Biochemist: A methionine on one of the target's helices sits right against the antibody. The target is a carbonic anhydrase from the Parcubacteria group, and the binder is an Fv.

Target: MSDQSSHNSQVLVLMCMDFRFHEQVVEQLKLRGIKTFDLKADAGAVKYLISSEKPAVRDWILENIEIARRLHHINAVILINHLDCGAYGGSASFQSKSEELKFHTEQLKQAKMIVGASFPDLKVGIMFAWLEDGQVTLKEL

Starting Fv: VH: EVQLVESGGGLVQPGGSLRLSCAASGFTSELWLIHWVRQAPGKGLEWVARIINGADDARYADSVKGRFTISADTSKNTAYLQMNSLRAEDTAVYYCSRSDEDLKFALGVWGQGTLVTVSS VL: DIQMTQSPSSLSASVGDRVTITCRASQDVKRFRAWYQQKPGKAPKLLIYSSGNLQSGVPSRFSGSRSGTDFTLTISSLQPEDFATYYCQQQRYFKYTFGQGTKVEIK

The two are predicted to dock like this:
Amino acid sequence: MSDQSSHNSQVLVLMCMDFRFHEQVVEQLKLRGIKTFDLKADAGAVKYLISSEKPAVRDWILENIEIARRLHHINAVILINHLDCGAYGGSASFQSKSEELKFHTEQLKQAKMIVGASFPDLKVGIMFAWLEDGQVTLKEL
Amino acid sequence: EVQLVESGGGLVQPGGSLRLSCAASGFTSELWLIHWVRQAPGKGLEWVARIINGADDARYADSVKGRFTISADTSKNTAYLQMNSLRAEDTAVYYCSRSDEDLKFALGVWGQGTLVTVSS
Amino acid sequence: DIQMTQSPSSLSASVGDRVTITCRASQDVKRFRAWYQQKPGKAPKLLIYSSGNLQSGVPSRFSGSRSGTDFTLTISSLQPEDFATYYCQQQRYFKYTFGQGTKVEIK
């Protein structure tokens, strides 16, 4: 079997480097029909897309999206943060799980705006992941 | 409905500075972009800068990079354009405008403009 | 490095005429483009965004189309209130670029 199209629809997935999530997030994306995708796994996932702390890192993330758009012809980006992310100080940095979820939801919404504003031709999805008894749950927001 | 009102324009000498304000009212969404677009007398439109409110993601046209700074104060629903090292070619009516995802980031809302004149 | 060339720079037309304005990008870039109308002394108003979608309140005589690097604004039957300057605009990454404008005048 051969893939005959260099213009196949593809997605770029941005997620955290946190090893606890990689295998199951990839598996769950495939089960949702996202079978081929570029993967960029950075500490903190969207943290440096939305933070002014490291503007060069934001620019690099956006340049990677442009490279994938130009060379791999992606038509969508999926942004994934996760619970207990070390780049945000872990769950211990929050007073409750409810506050941590709210915080990451706002982070993801801002990142969606930045990517969408930079690439209005791309669909941008946001998802959140967490662990329950060794099982990753991945939720669309 | 969203309304935008610019202020802070005026006469300034070359090398001088001005700060423009864009006051927004009627916003019902927490996430939006503010742009500055200028128009020199008798000329076309030139995009200058934009900022995503709350995210501090500021972007600039090459013609103003290093001299102008866009910022936002979310508590006041106001965006600012700090213009330094002004030149005669910066003379223009400055509009603020809003974009959002609903219009695929086209500039759907415009203020009335404020005139900046850079002259001796 | 994207340049936008809008043509014509001006045109004269009569009420009822079909008017076509073309905006051409120097490179084949994304198709999300917009058209704006500006009357003297007034702020621009958005007419068309993305793939030919009309902004709320814009009459159906306005339409947009695209072909490769060309983006076209058409006014099917020119009305007295349509005498204005028209600008195309595109976005690549974060940068917005306007065409130089087309002034539509009464013949």

How do they meet?

Structural biologist: All the structures and shifts in binding here are computed, not measured. Numbering runs sequentially along each chain, and residues without a VH or VL label are the target's. VH L33, VH I52 and VH F105 gather around that methionine, M113. VH D57 forms a salt bridge with R58, while CDR-L3 lies along A117 to P120.

Biochemist: With that as the template, what about VH L to V at position 33 and D to F at position 57?

Structural biologist: The pair is predicted to be deleterious. The shorter valine in CDR-H1 keeps M113 but loses A117. The phenylalanine in CDR-H2 adds packing against L62 but gives up the salt bridge to R58. Either loss could be responsible.

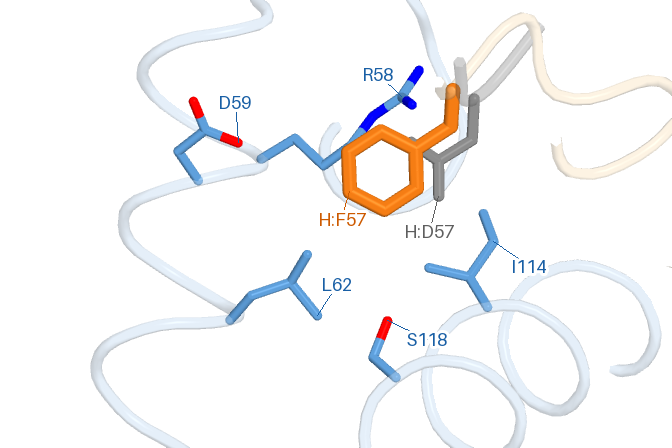
VH D to F at position 57, with the old side chain gray, the new one orange, and target residues including R58, L62 and I114 blue. Dashes in these pictures mark polar contacts in a single prediction; some don't hold up in repeat predictions, and the text doesn't count them.

Biochemist: And VH G to V at position 54?

Structural biologist: Predicted binding is improved, and this becomes the template. Glycine only grazes Q110, whereas valine rests against it, probably filling spare room beside the helix. Neighbouring VH A55 gains contact with I114 and a backbone hydrogen bond to R58, although VH D56 loses its hydrogen bond to S52 and VL R92 its salt bridge to E66.

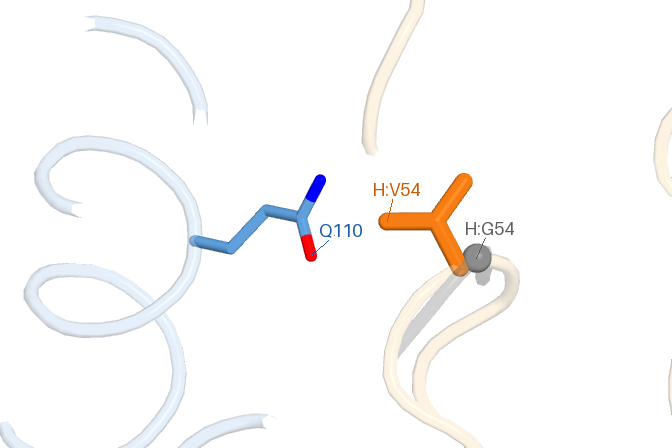
VH G to V at position 54, beside target Q110.

Biochemist: What happens with VH L to V at position 31 and R to D at position 59?

Structural biologist: Predicted binding is sharply reduced. In the template, the leucine covers Q110 and M113, and the arginine pairs with target D59. An aspartate might repel that partner, but the candidate has no reliable modelled placement to check this against.

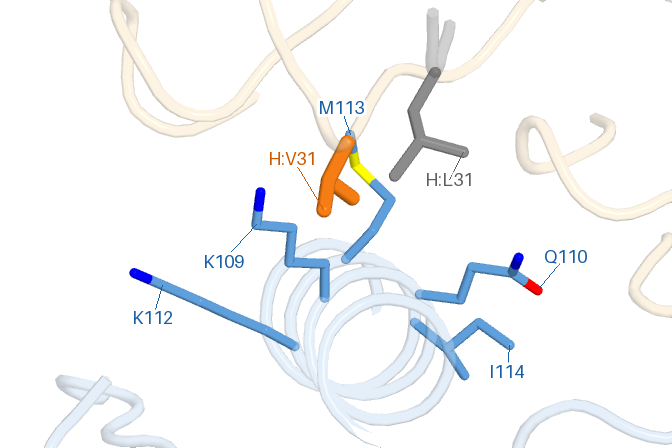
VH L to V at position 31, overlaid on the template's pose near target Q110 and M113.

Biochemist: Take VH D to F at position 57 and F to Y at position 105, plus VL R to Y at position 92.

Structural biologist: That combination is predicted to be deleterious. VL Y92 hydrogen-bonds to E66, where the arginine has no steady partner. However, VH F57 trades the R58 salt bridge for hydrophobic contacts, and VH Y105 in CDR-H3 loses touch with M113.

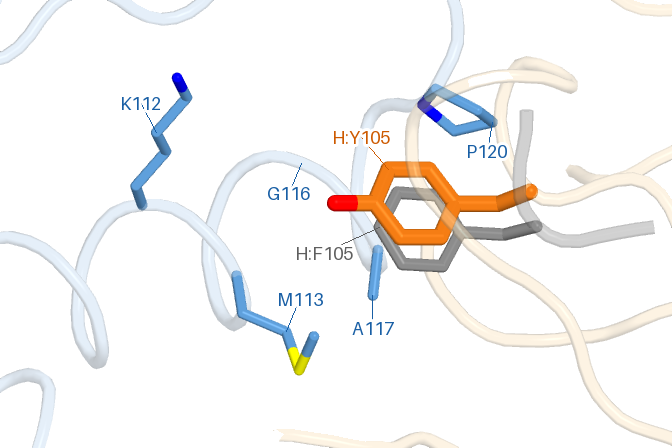
VH F to Y at position 105, with target M113, G116, A117 and P120.

Biochemist: Suppose those two VH changes come with VH L to D at position 31 instead.

Structural biologist: Then predicted binding is greatly reduced, and the complex is too uncertain to read. Putting a charge where leucine lies against Q110 and M113 could be costly, though the other changes may contribute.

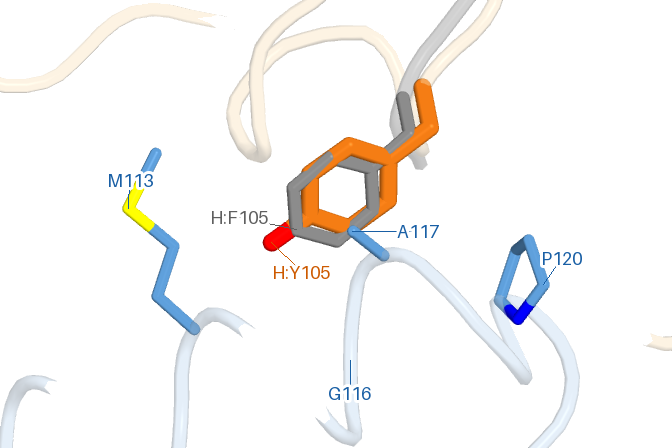
VH F to Y at position 105, near target M113, A117 and P120.

Biochemist: How about VH A to L at position 55 and D to N at position 57, with VL Y to Q at position 93?

Structural biologist: They are predicted to be strongly deleterious, with no trustworthy binding geometry. Judging from the template, leucine may crowd I114, asparagine lacks the charge that pairs with R58, and glutamine removes a ring lying against L62, S118 and F119.

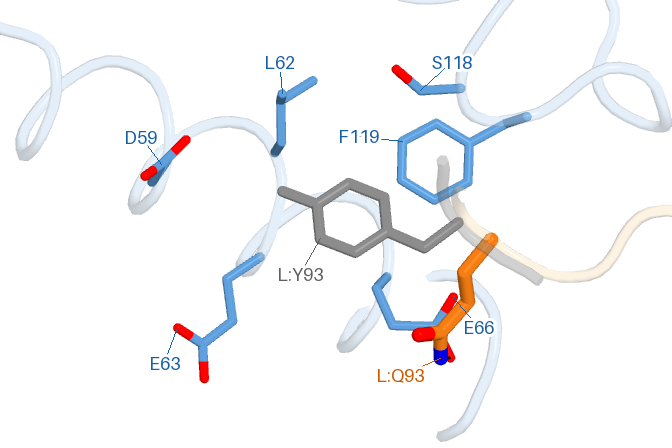
VL Y to Q at position 93, with target L62, S118 and F119.

Biochemist: What of VH L to Y at position 33 and V to K at position 54, with VL Q to I at position 91?

Structural biologist: Predicted binding is much reduced, and the new contacts cannot be assigned. The VH changes bring bulk beside M113 and A117 and charge beside Q110. Isoleucine also cannot reproduce glutamine's side-chain hydrogen bond to the A117 backbone. Any of these might matter.

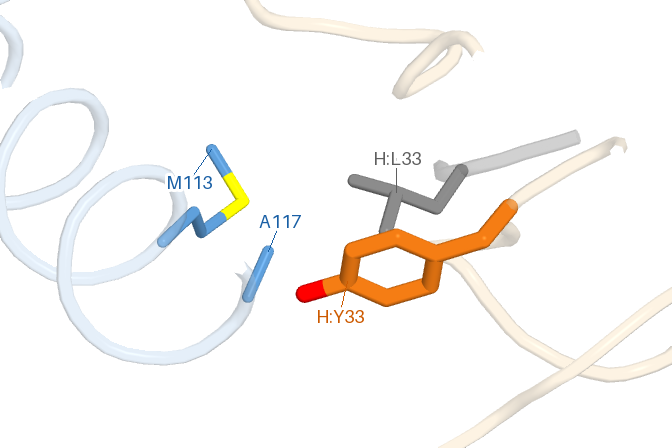
VH L to Y at position 33, beside target M113 and A117.

Biochemist: And VH F to H at position 105 with VL Y to F at position 93?

Structural biologist: This candidate is predicted to be highly deleterious. VL F93 retains the tyrosine's packing on L62, S118 and F119. The smaller, more polar VH H105 keeps A117 but loses M113, G116 and P120, making it the likelier cause.

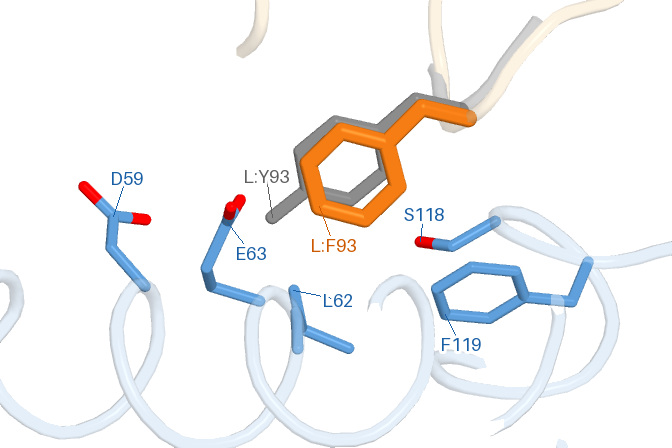
VL Y to F at position 93, with target L62, S118 and F119.

Biochemist: Consider VH L to I at position 31 and A to G at position 55, with VL V to Q at position 29.

Structural biologist: Together they are predicted to be beneficial, and all enter the template. Isoleucine keeps Q110 and M113, glycine keeps the backbone hydrogen bond to R58 while losing I114, and VL position 29 has no lasting contact either way. These contacts don't explain the gain.

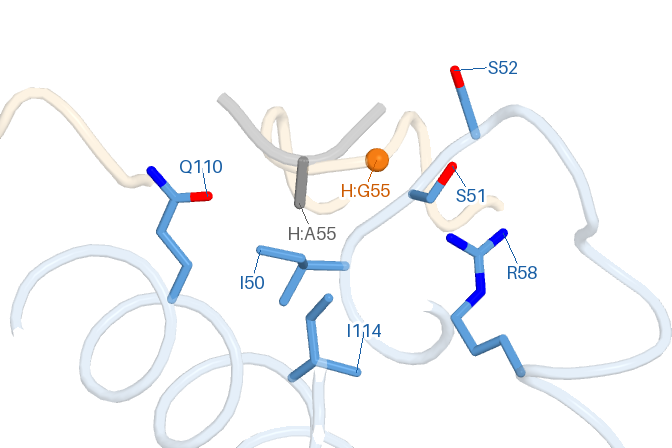
VH A to G at position 55, near target I50, R58 and I114.

Biochemist: What about VH D to F at position 57 with K to N at position 104?

Structural biologist: Predicted binding is reduced by a wide margin. VH position 104 merely brushes P120 with either residue. VH F57 reaches L62 and I114 but again forfeits the salt bridge, suggesting that pairing with R58 is worth more than the added packing. VL Y93 also slips off S118.

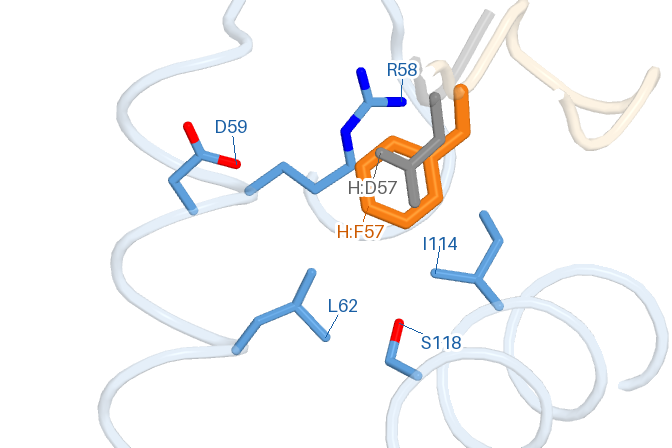
VH D to F at position 57, among target R58, L62 and I114.

Biochemist: And VH L to V at position 33 with VL R to S at position 31?

Structural biologist: Predicted binding is improved, so the template takes both. Valine only skims M113 and A117, where leucine packs. Serine in CDR-L1 gives up a salt bridge to E66 but removes a positive charge close to R69, and VL Q91 gains a hydrogen bond to the S118 backbone. Relief of repulsion is a plausible reason. The valine also appears in an earlier candidate that fares worse, so its own effect is unclear.

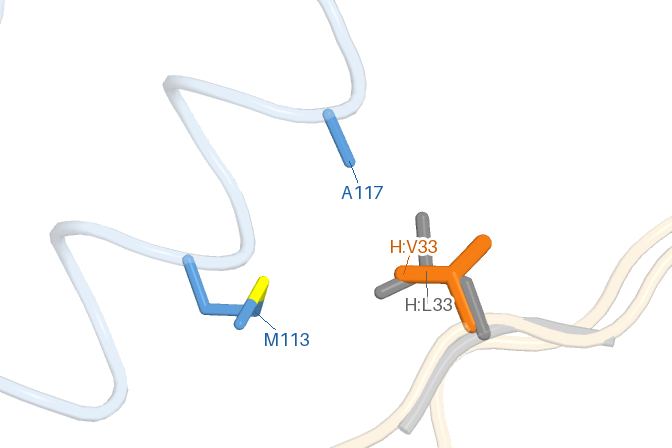
VH L to V at position 33, beside target M113 and A117.

Biochemist: What comes of VL R to Y at position 33 and R to D at position 92?

Structural biologist: They are predicted to be neutral, and the template stands. VL Y33 loses the arginine's contact with P120. VL R92 pairs with E66 but sits near R69 and R70, while VL D92 pairs with R69 but sits near E66. This mixed patch seems to offer either charge both attraction and repulsion.

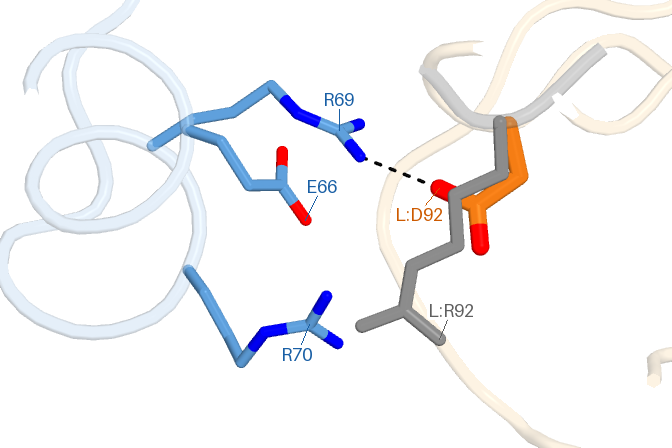
VL R to D at position 92, with target E66, R69 and R70.

Biochemist: How do VL R to L at position 33 and F to E at position 94 fare?

Structural biologist: Predicted binding is reduced. The old side chains rest on P120 and S118 respectively, and neither replacement holds a steady contact. VL Q91 also loses its hydrogen bonds to the A117 and S118 backbone, which new bonds from its neighbours apparently don't make up for.

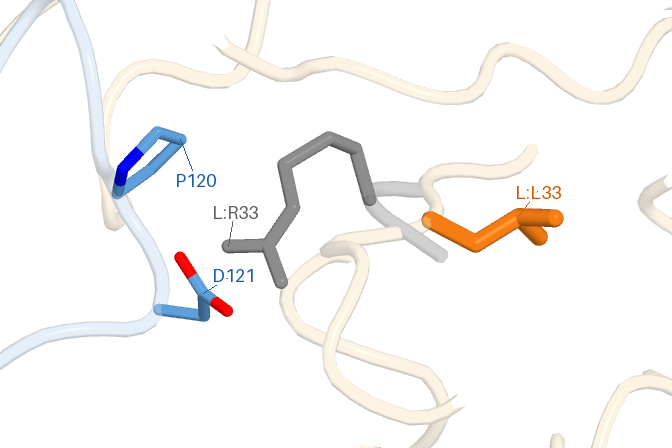
VL R to L at position 33, near target P120 and D121.

Biochemist: Take VH R to T at position 50 with VL R to L at position 92.

Structural biologist: That is predicted to be severely deleterious. Threonine loses a glancing contact with S118, and VH I52 comes away from A117. Leucine drops the E66 salt bridge and scarcely reaches R69. Since the neutral candidate also lacks that bridge, VH R50 may have a supporting role, but the contacts don't account for so large a fall.

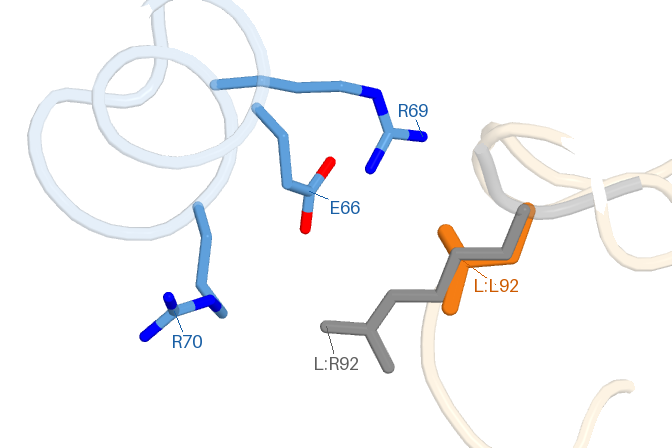
VL R to L at position 92, with target E66, R69 and R70.

Biochemist: And VL R to Y at position 92 with Y to S at position 93?

Structural biologist: Predicted binding is reduced. Both new residues hydrogen-bond to E66, but the salt bridge goes, along with VL Y93's packing on L62, E66 and F119 and its hydrogen bond to the E63 backbone. Serine is probably too small to cover that surface.

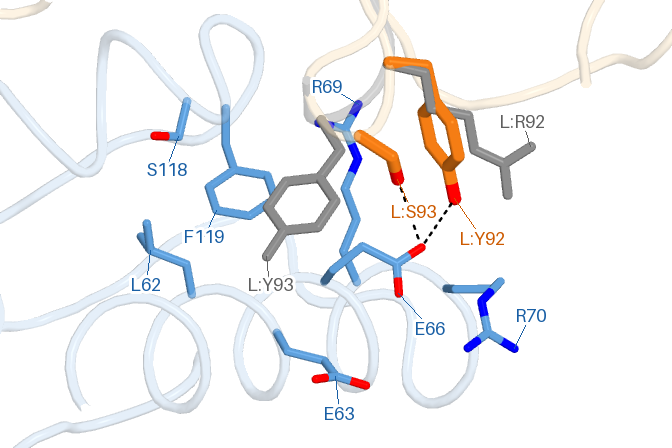
VL R to Y at position 92 and Y to S at position 93, with target L62, E63, E66 and F119.

Biochemist: Which design comes out best overall?

Structural biologist: The last template, whose predicted binding is far better than the starting Fv's. It carries VH I31, VH V33, VH V54, VH G55, VL Q29 and VL S31.

Final Fv: VH: EVQLVESGGGLVQPGGSLRLSCAASGFTSEIWVIHWVRQAPGKGLEWVARIINVGDDARYADSVKGRFTISADTSKNTAYLQMNSLRAEDTAVYYCSRSDEDLKFALGVWGQGTLVTVSS VL: DIQMTQSPSSLSASVGDRVTITCRASQDQKSFRAWYQQKPGKAPKLLIYSSGNLQSGVPSRFSGSRSGTDFTLTISSLQPEDFATYYCQQQRYFKYTFGQGTKVEIK

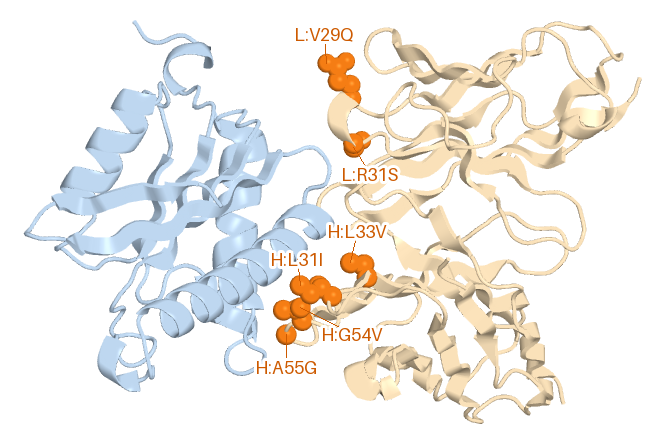
The whole final complex, with the target pale blue, the binder pale orange, and side chains that differ from the start as orange spheres.

Biochemist: So what does this target want from a binder?

Structural biologist: The predictions favor nonpolar side chains along the helix bearing Q110, M113, I114 and A117: aliphatic ones at VH positions 31, 52 and 54, and phenylalanine at VH position 105. Only VH V54 is tested alone, so the other preferences are inferred from contacts and combined changes.

Around that core, they favor VH D57 opposite R58, VH R59 opposite target D59, and a small residue at VH position 55. In CDR-L3, they favor VL Q91 for hydrogen bonds to the target backbone, with aromatic rings at VL positions 93 and 94. Near E66 and R69, either charge appears tolerable at VL position 92, while serine seems preferable to arginine at VL position 31.

They weigh against swapping the R58 salt bridge for hydrophobic bulk, putting charges at VH positions 31 or 54, and replacing the interface's aromatic residues with more polar ones.